The starting design is a nanobody that sits with its CDR2 against a patch of helix, loop and strand on its target, a Zn-ribbon domain-containing OB-fold protein from an Actinomycetes bacterium. The structures and effects on binding described here are a structure prediction model's guesses, presumably sensible ones, and none has been measured.

Target sequence: MDPAAREFYRRLAEDGSLATTRCETCRRTSFPPRVRCPGCGAPQEWVELPRRGRLHAFTTQETAARFRAPAVLALTELGEAVLPGIVNAPYESLAIGQEVHVELRREPETGLTLLGFEPA

Starting nanobody: QVQLVESGGGLVQAGGSLRLSCAASRSTSPPILWGWYRQAPGKQRELVADISKTGGADYADSVKGRFTIARDNAKNTAYLQMNSLKPEDTAVYYCNALLPDGGGEPLWGQGTQVTVSS

The two are predicted to dock like this:
């Protein structure tokens, strides 16, 4: 596992801290976190993201194989970053711009703390 | 087994304040997240506020600026300070906590009623 990805999941599991990286030079915040800025190679700092945000986009494609239905693949705007994830709500109930919040879940098989989304 | 116990609810006039507390019935590792939810009659339960172990707090838009969540890790207690209360804040308020070594599910309290009269 990439070192930045390892640190992301460590912060989430140990502190409930949803965080990503922001470039110290160009100040871009992006997801996924990286040790070095993909644009300029400068060091990055860890910054916390809010755990509430707005549904940015979602697909009609159901992702049922690994997740409890209903499970809709979505992009969610959390502060300065847009994160992919699963929203546990029927597709027909979702609207762009609606408020959602992060729900943390521990997966027993892996021990990872996973990032899910719920309607507000 | 650990139970969460809410206290501090009651009847208050609009514009008033209440402070809710949620305490674990016995000592636990500090939760990675504390949350406060509420459910009004005929409505779905909504997340009002949560706070991580690092102190990062988030609030529903409807309460931002009026409510403040806090935690005291030494006492295994979470608080919700509710100021400038409105009749639409009337609900049963529940706390929950996600423990680091739990079975993956948060613990829930039984709830405490908050009623704001106009």

Numbering runs sequentially along each chain, without an antibody scheme. The target's Arg51 forms salt bridges with the binder's Asp50 and Asp58 and rests against its Leu33. The binder's Ser52, Lys53 and Thr54 meet the target's Glu14 to Gly16, while CDR3 reaches the target's Leu104 and Arg106. Each variant mutates the best nanobody so far, the incumbent, and is compared with it.

The first variant puts glutamate in place of both Asp50, which pairs with the target's Arg51, and Ile51, which only grazes it. Predicted affinity falls sharply, and no reliable pose emerges. A longer acid may misalign the salt bridge, or a charge replacing isoleucine may unsettle the fold.

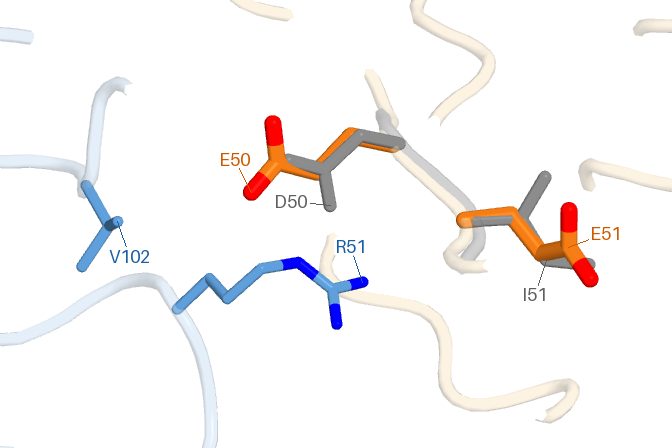
Glutamates (orange) in place of Asp50 and Ile51 (gray), overlaid on the earlier pose, with the target's Arg51 and Val102 (blue). Dashes in these pictures mark polar contacts in a single prediction; the discussion ignores those that don't recur across predictions.

Tryptophan in place of Asp58 replaces a residue that lies along the target's Pro50 to Arg52 and bonds to both the side chain and backbone of Arg51. The variant ranks far worse and cannot be placed with confidence. The bulky, neutral ring probably cannot stand in for the carboxylate.

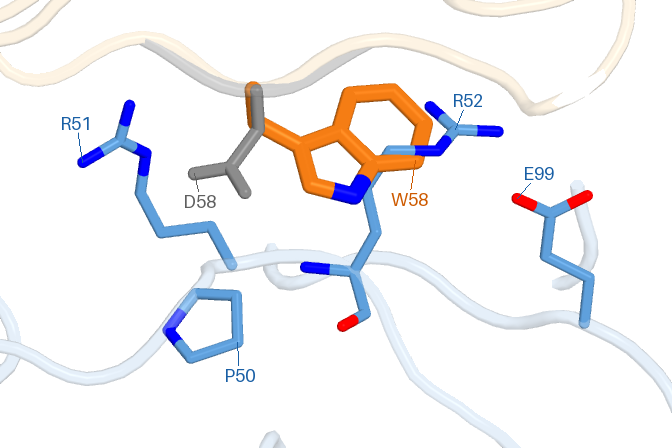
Tryptophan in place of Asp58, overlaid on the earlier pose beside the target's Pro50, Arg51 and Arg52.

In CDR3, threonine in place of Leu98 alters a contact with the target's Leu104. This is a better predicted binder and becomes the incumbent. Thr98 has no steady partner here, but the binder's Ile32 now meets the target's Asp15, Gly16 and Leu104, suggesting that the smaller residue lets CDR1 settle closer.

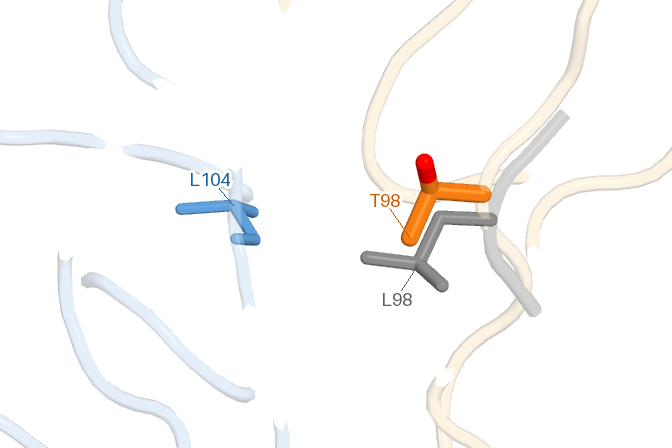
Threonine in place of Leu98, with the target's Leu104.

Serine in place of Asp58 changes one of the acids paired with the target's Arg51. Predicted affinity falls. Serine only brushes that arginine and the neighboring Arg52. Since both a small and a large neutral residue do worse, the carboxylate itself seems to matter.

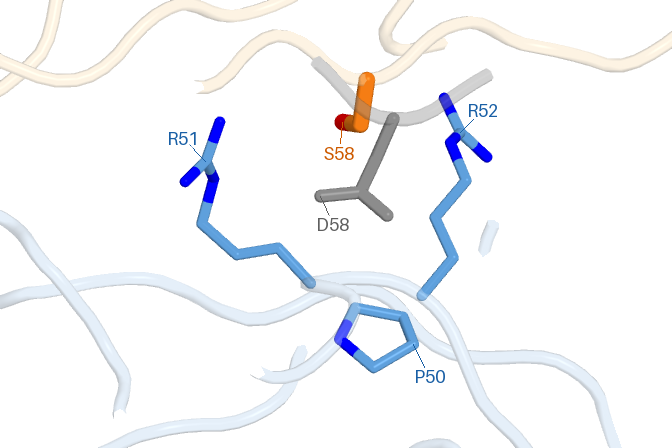
Serine in place of Asp58, with the target's Pro50, Arg51 and Arg52.

The next mutation is glutamate in place of Gly56, whose backbone hydrogen-bonds to the target's Arg51. It ranks far worse, with no dependable pose. Although an acid might complement arginine, this turn of CDR2 may need glycine's small size or backbone freedom.

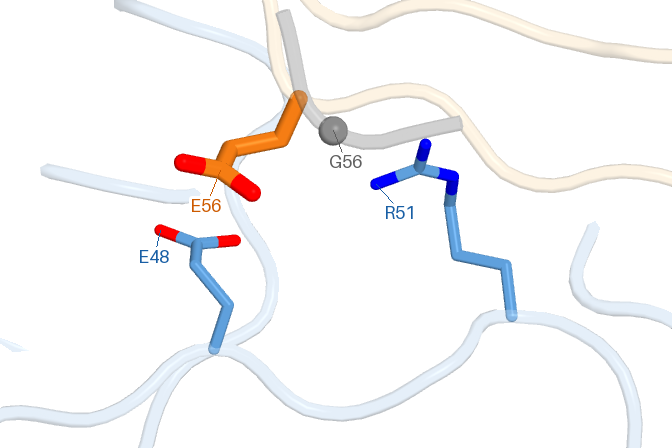
Glutamate in place of Gly56, with the target's Glu48 and Arg51.

Histidine in place of Ser52 puts a ring where serine lies against the target's Gly16. The result is a much poorer predicted binder whose position is uncertain. There is probably little room so near the target's backbone.

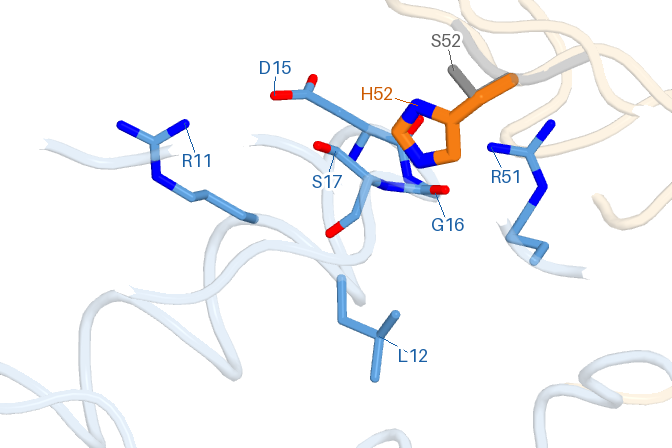
Histidine in place of Ser52, overlaid on the earlier pose near the target's Asp15, Gly16, Ser17 and Arg51.

Leucine in place of Ile32 comes with threonine in place of Ser52. Both original residues touch the target's Gly16, and the isoleucine also reaches its Asp15 and Leu104. The pair ranks worse. Leu32 loses Leu104, and while Thr52 adds a contact with the target's Arg51, the binder's Asp50 and Asp58 each lose part of their hold on it. The binder's Thr54 also loses its hydrogen bond to the target's Glu48. Either change of shape could be responsible.

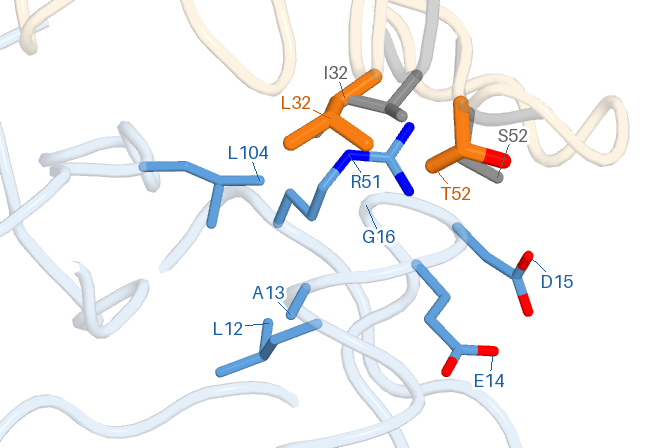
Leucine in place of Ile32 and threonine in place of Ser52, with the target's Asp15, Gly16, Arg51 and Leu104.

Another variant combines histidine in place of Ser52, beside the target's Gly16, with isoleucine in place of Tyr59, whose backbone bonds to the target's Arg52. Predicted affinity falls steeply, and the pose is unresolved. Histidine alone does much the same, so little can be learned about the isoleucine.

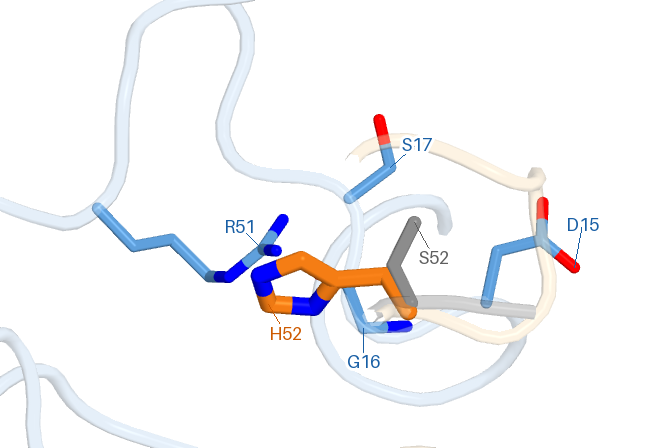
Histidine in place of Ser52, overlaid on the earlier pose with the target's Asp15 to Ser17 and Arg51.

Glycine goes in place of both Ile32, which touches the target's Asp15, Gly16 and Leu104, and Glu105, a CDR3 residue without a steady partner. The variant ranks better, and both mutations are carried forward. Gly32 hardly reaches the target, but the binder's Ser52 moves from Gly16 to the target's Ser17 and hydrogen-bonds to its Glu48. The binder's Asp50 trades a backbone hydrogen bond for close contact with the target's Arg51. CDR2 appears to seat better, though neither glycine can be credited alone.

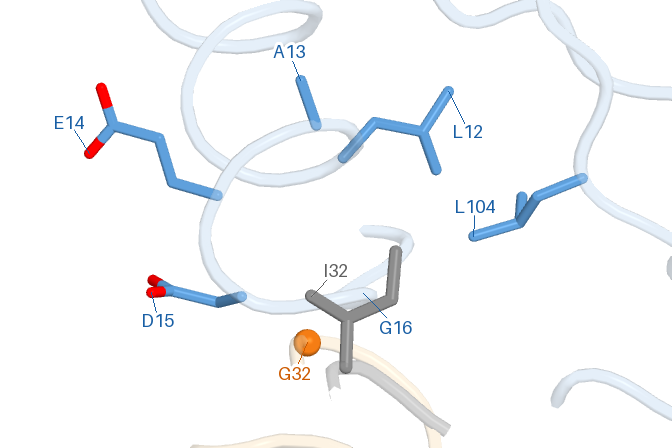
Glycine in place of Ile32, with the target's Leu12 to Gly16 and Leu104.

Arginine in place of Ser52, now bonded to the target's Glu48, is paired with asparagine in place of Tyr59, a backbone partner of the target's Arg52. This is a far poorer predicted binder, without a credible pose. The new arginine may be crowded or repelled by the target's Arg51; the asparagine's share is unknown.

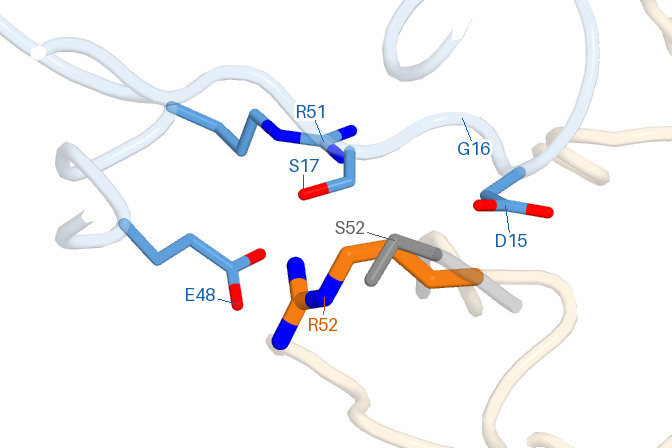
Arginine in place of Ser52, with the target's Ser17, Glu48 and Arg51.

In CDR1, glutamine goes in place of Gly32, which skims the target's Glu14 to Gly16, and isoleucine in place of Leu33, which lies against its Arg51 and Leu104. The variant ranks far worse. Both new residues touch Leu104, Gln32 bonds to the backbone of the target's Ala13, and the binder's Tyr37 bonds to the target's His101. However, binder positions 33 and 50 no longer pack against Arg51, and Ser52 loses the target's Ser17 and Glu48. Peripheral gains apparently cannot repay central losses.

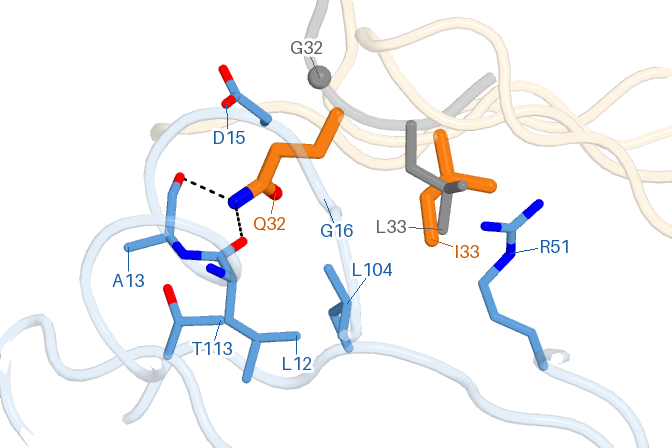
Glutamine in place of Gly32 and isoleucine in place of Leu33, with the target's Ala13, Arg51 and Leu104.

Glycine in place of Asp50 removes a side chain that lies against the target's Arg51 and pairs with its charge. Predicted affinity falls a long way, and no pose is convincing, most likely because the salt bridge is gone.

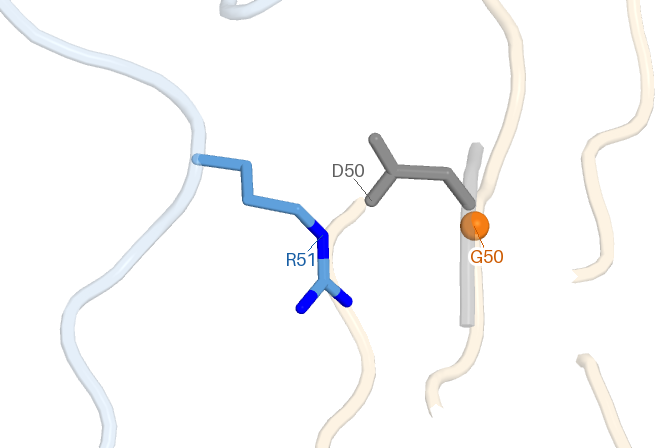
Glycine in place of Asp50, with the target's Arg51.

Tryptophan in place of Tyr59 enlarges a residue that bonds through its backbone to the target's Arg52. A much poorer predicted binder results. Trp59 makes only glancing contact with that arginine, and the binder's Ser52 loses its bond to the target's Glu48. The larger ring may shift the CDR2 backbone.

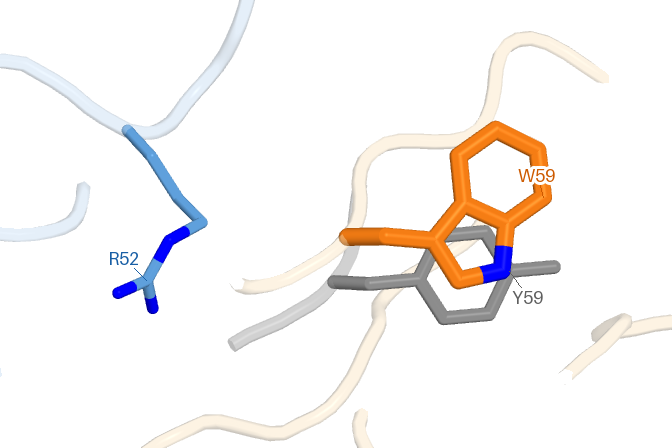
Tryptophan in place of Tyr59, with the target's Arg52.

With tyrosine in place of Asp50, an aromatic ring replaces a salt-bridge partner of the target's Arg51. The variant ranks far worse and has no trustworthy pose. Alongside the glycine result, this suggests that filling the space is no substitute for a short acid.

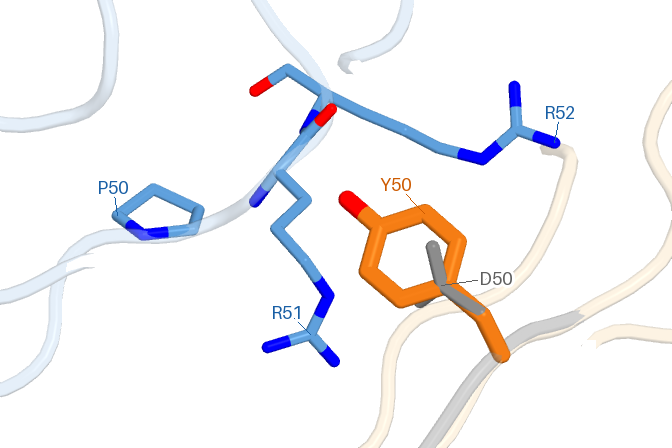
Tyrosine in place of Asp50, overlaid on the earlier pose beside the target's Pro50, Arg51 and Arg52.

Tyrosine in place of Leu33 changes the side chain lying against the target's Arg51 and Leu104. Predicted affinity falls heavily, leaving the placement in doubt. A space that suits leucine may be too tight for a long, rigid ring.

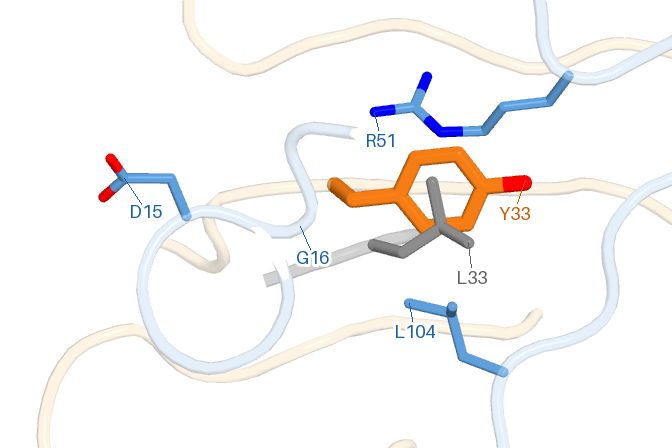
Tyrosine in place of Leu33, overlaid on the earlier pose near the target's Gly16, Arg51 and Leu104.

Lysine in place of Ser52 brings a positive charge to where serine meets the target's Ser17 and Glu48. It ranks far worse, and no clear pose is found. As with histidine and arginine, size is the likely obstacle, whatever attraction the glutamate offers.

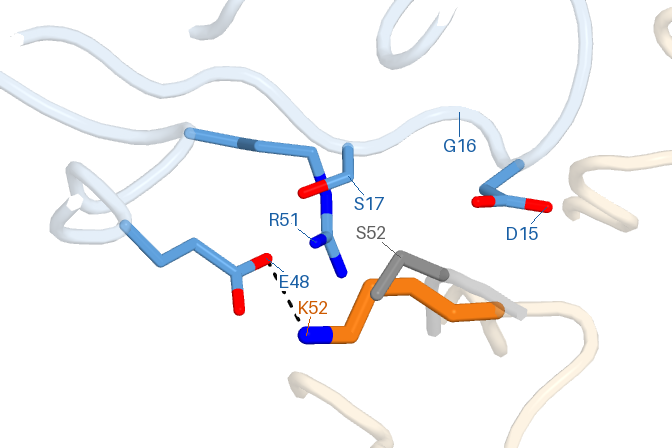
Lysine in place of Ser52, with the target's Ser17, Glu48 and Arg51.

Glutamine in place of Thr54 lengthens a residue that touches the target's Asp15 and hydrogen-bonds to its Glu48. Predicted affinity rises, and the mutation is kept. Gln54 bonds to Asp15 and rests on the target's Ser17, while the backbone of the binder's Gly56 picks up Glu48. The longer amide seems to reach a new partner without leaving the old one unsatisfied.

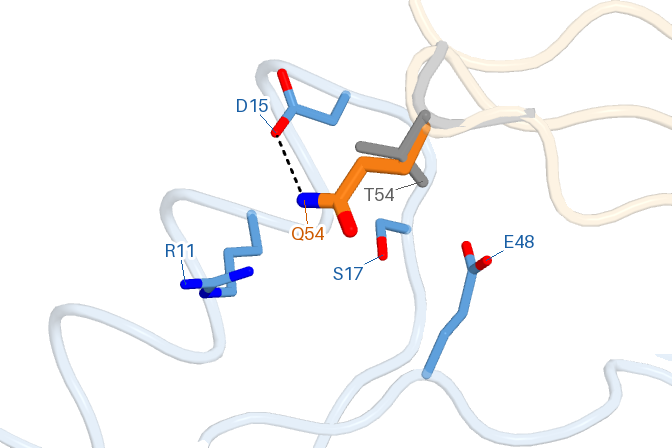
Glutamine in place of Thr54, with the target's Arg11, Asp15, Ser17 and Glu48.

This variant is the best overall. Carrying Gly32, Gln54, Thr98 and Gly105, it ranks far better than the starting design, and its interface is predicted with confidence.

Final nanobody: QVQLVESGGGLVQAGGSLRLSCAASRSTSPPGLWGWYRQAPGKQRELVADISKQGGADYADSVKGRFTIARDNAKNTAYLQMNSLKPEDTAVYYCNATLPDGGGGPLWGQGTQVTVSS

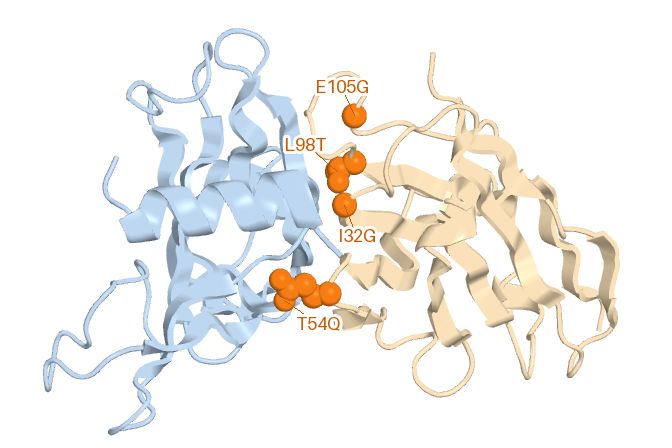
The final complex, with the target pale blue, the binder pale orange and side chains that differ from the start as orange spheres.

The predictions favor a binder built around the target's Arg51, with aspartate at binder position 50 for its charge, aspartate at 58 for its backbone and leucine at 33 alongside. They also favor a closely fitted CDR2, in which a small Ser52 and the backbone of Gly56 bond to the target's Glu48, Lys53 and Gln54 engage its Asp15, and the backbone of Tyr59, like that of framework Leu47, holds its Arg52. Outside CDR2, smaller residues are preferred at 98 and, tested only as a pair, at 32 and 105. The changes to avoid are removing either aspartate, enlarging Ser52 or Gly56, adding aromatic bulk at 33 or 59, and gaining peripheral contacts at the expense of those with the target's Arg51 and Glu48.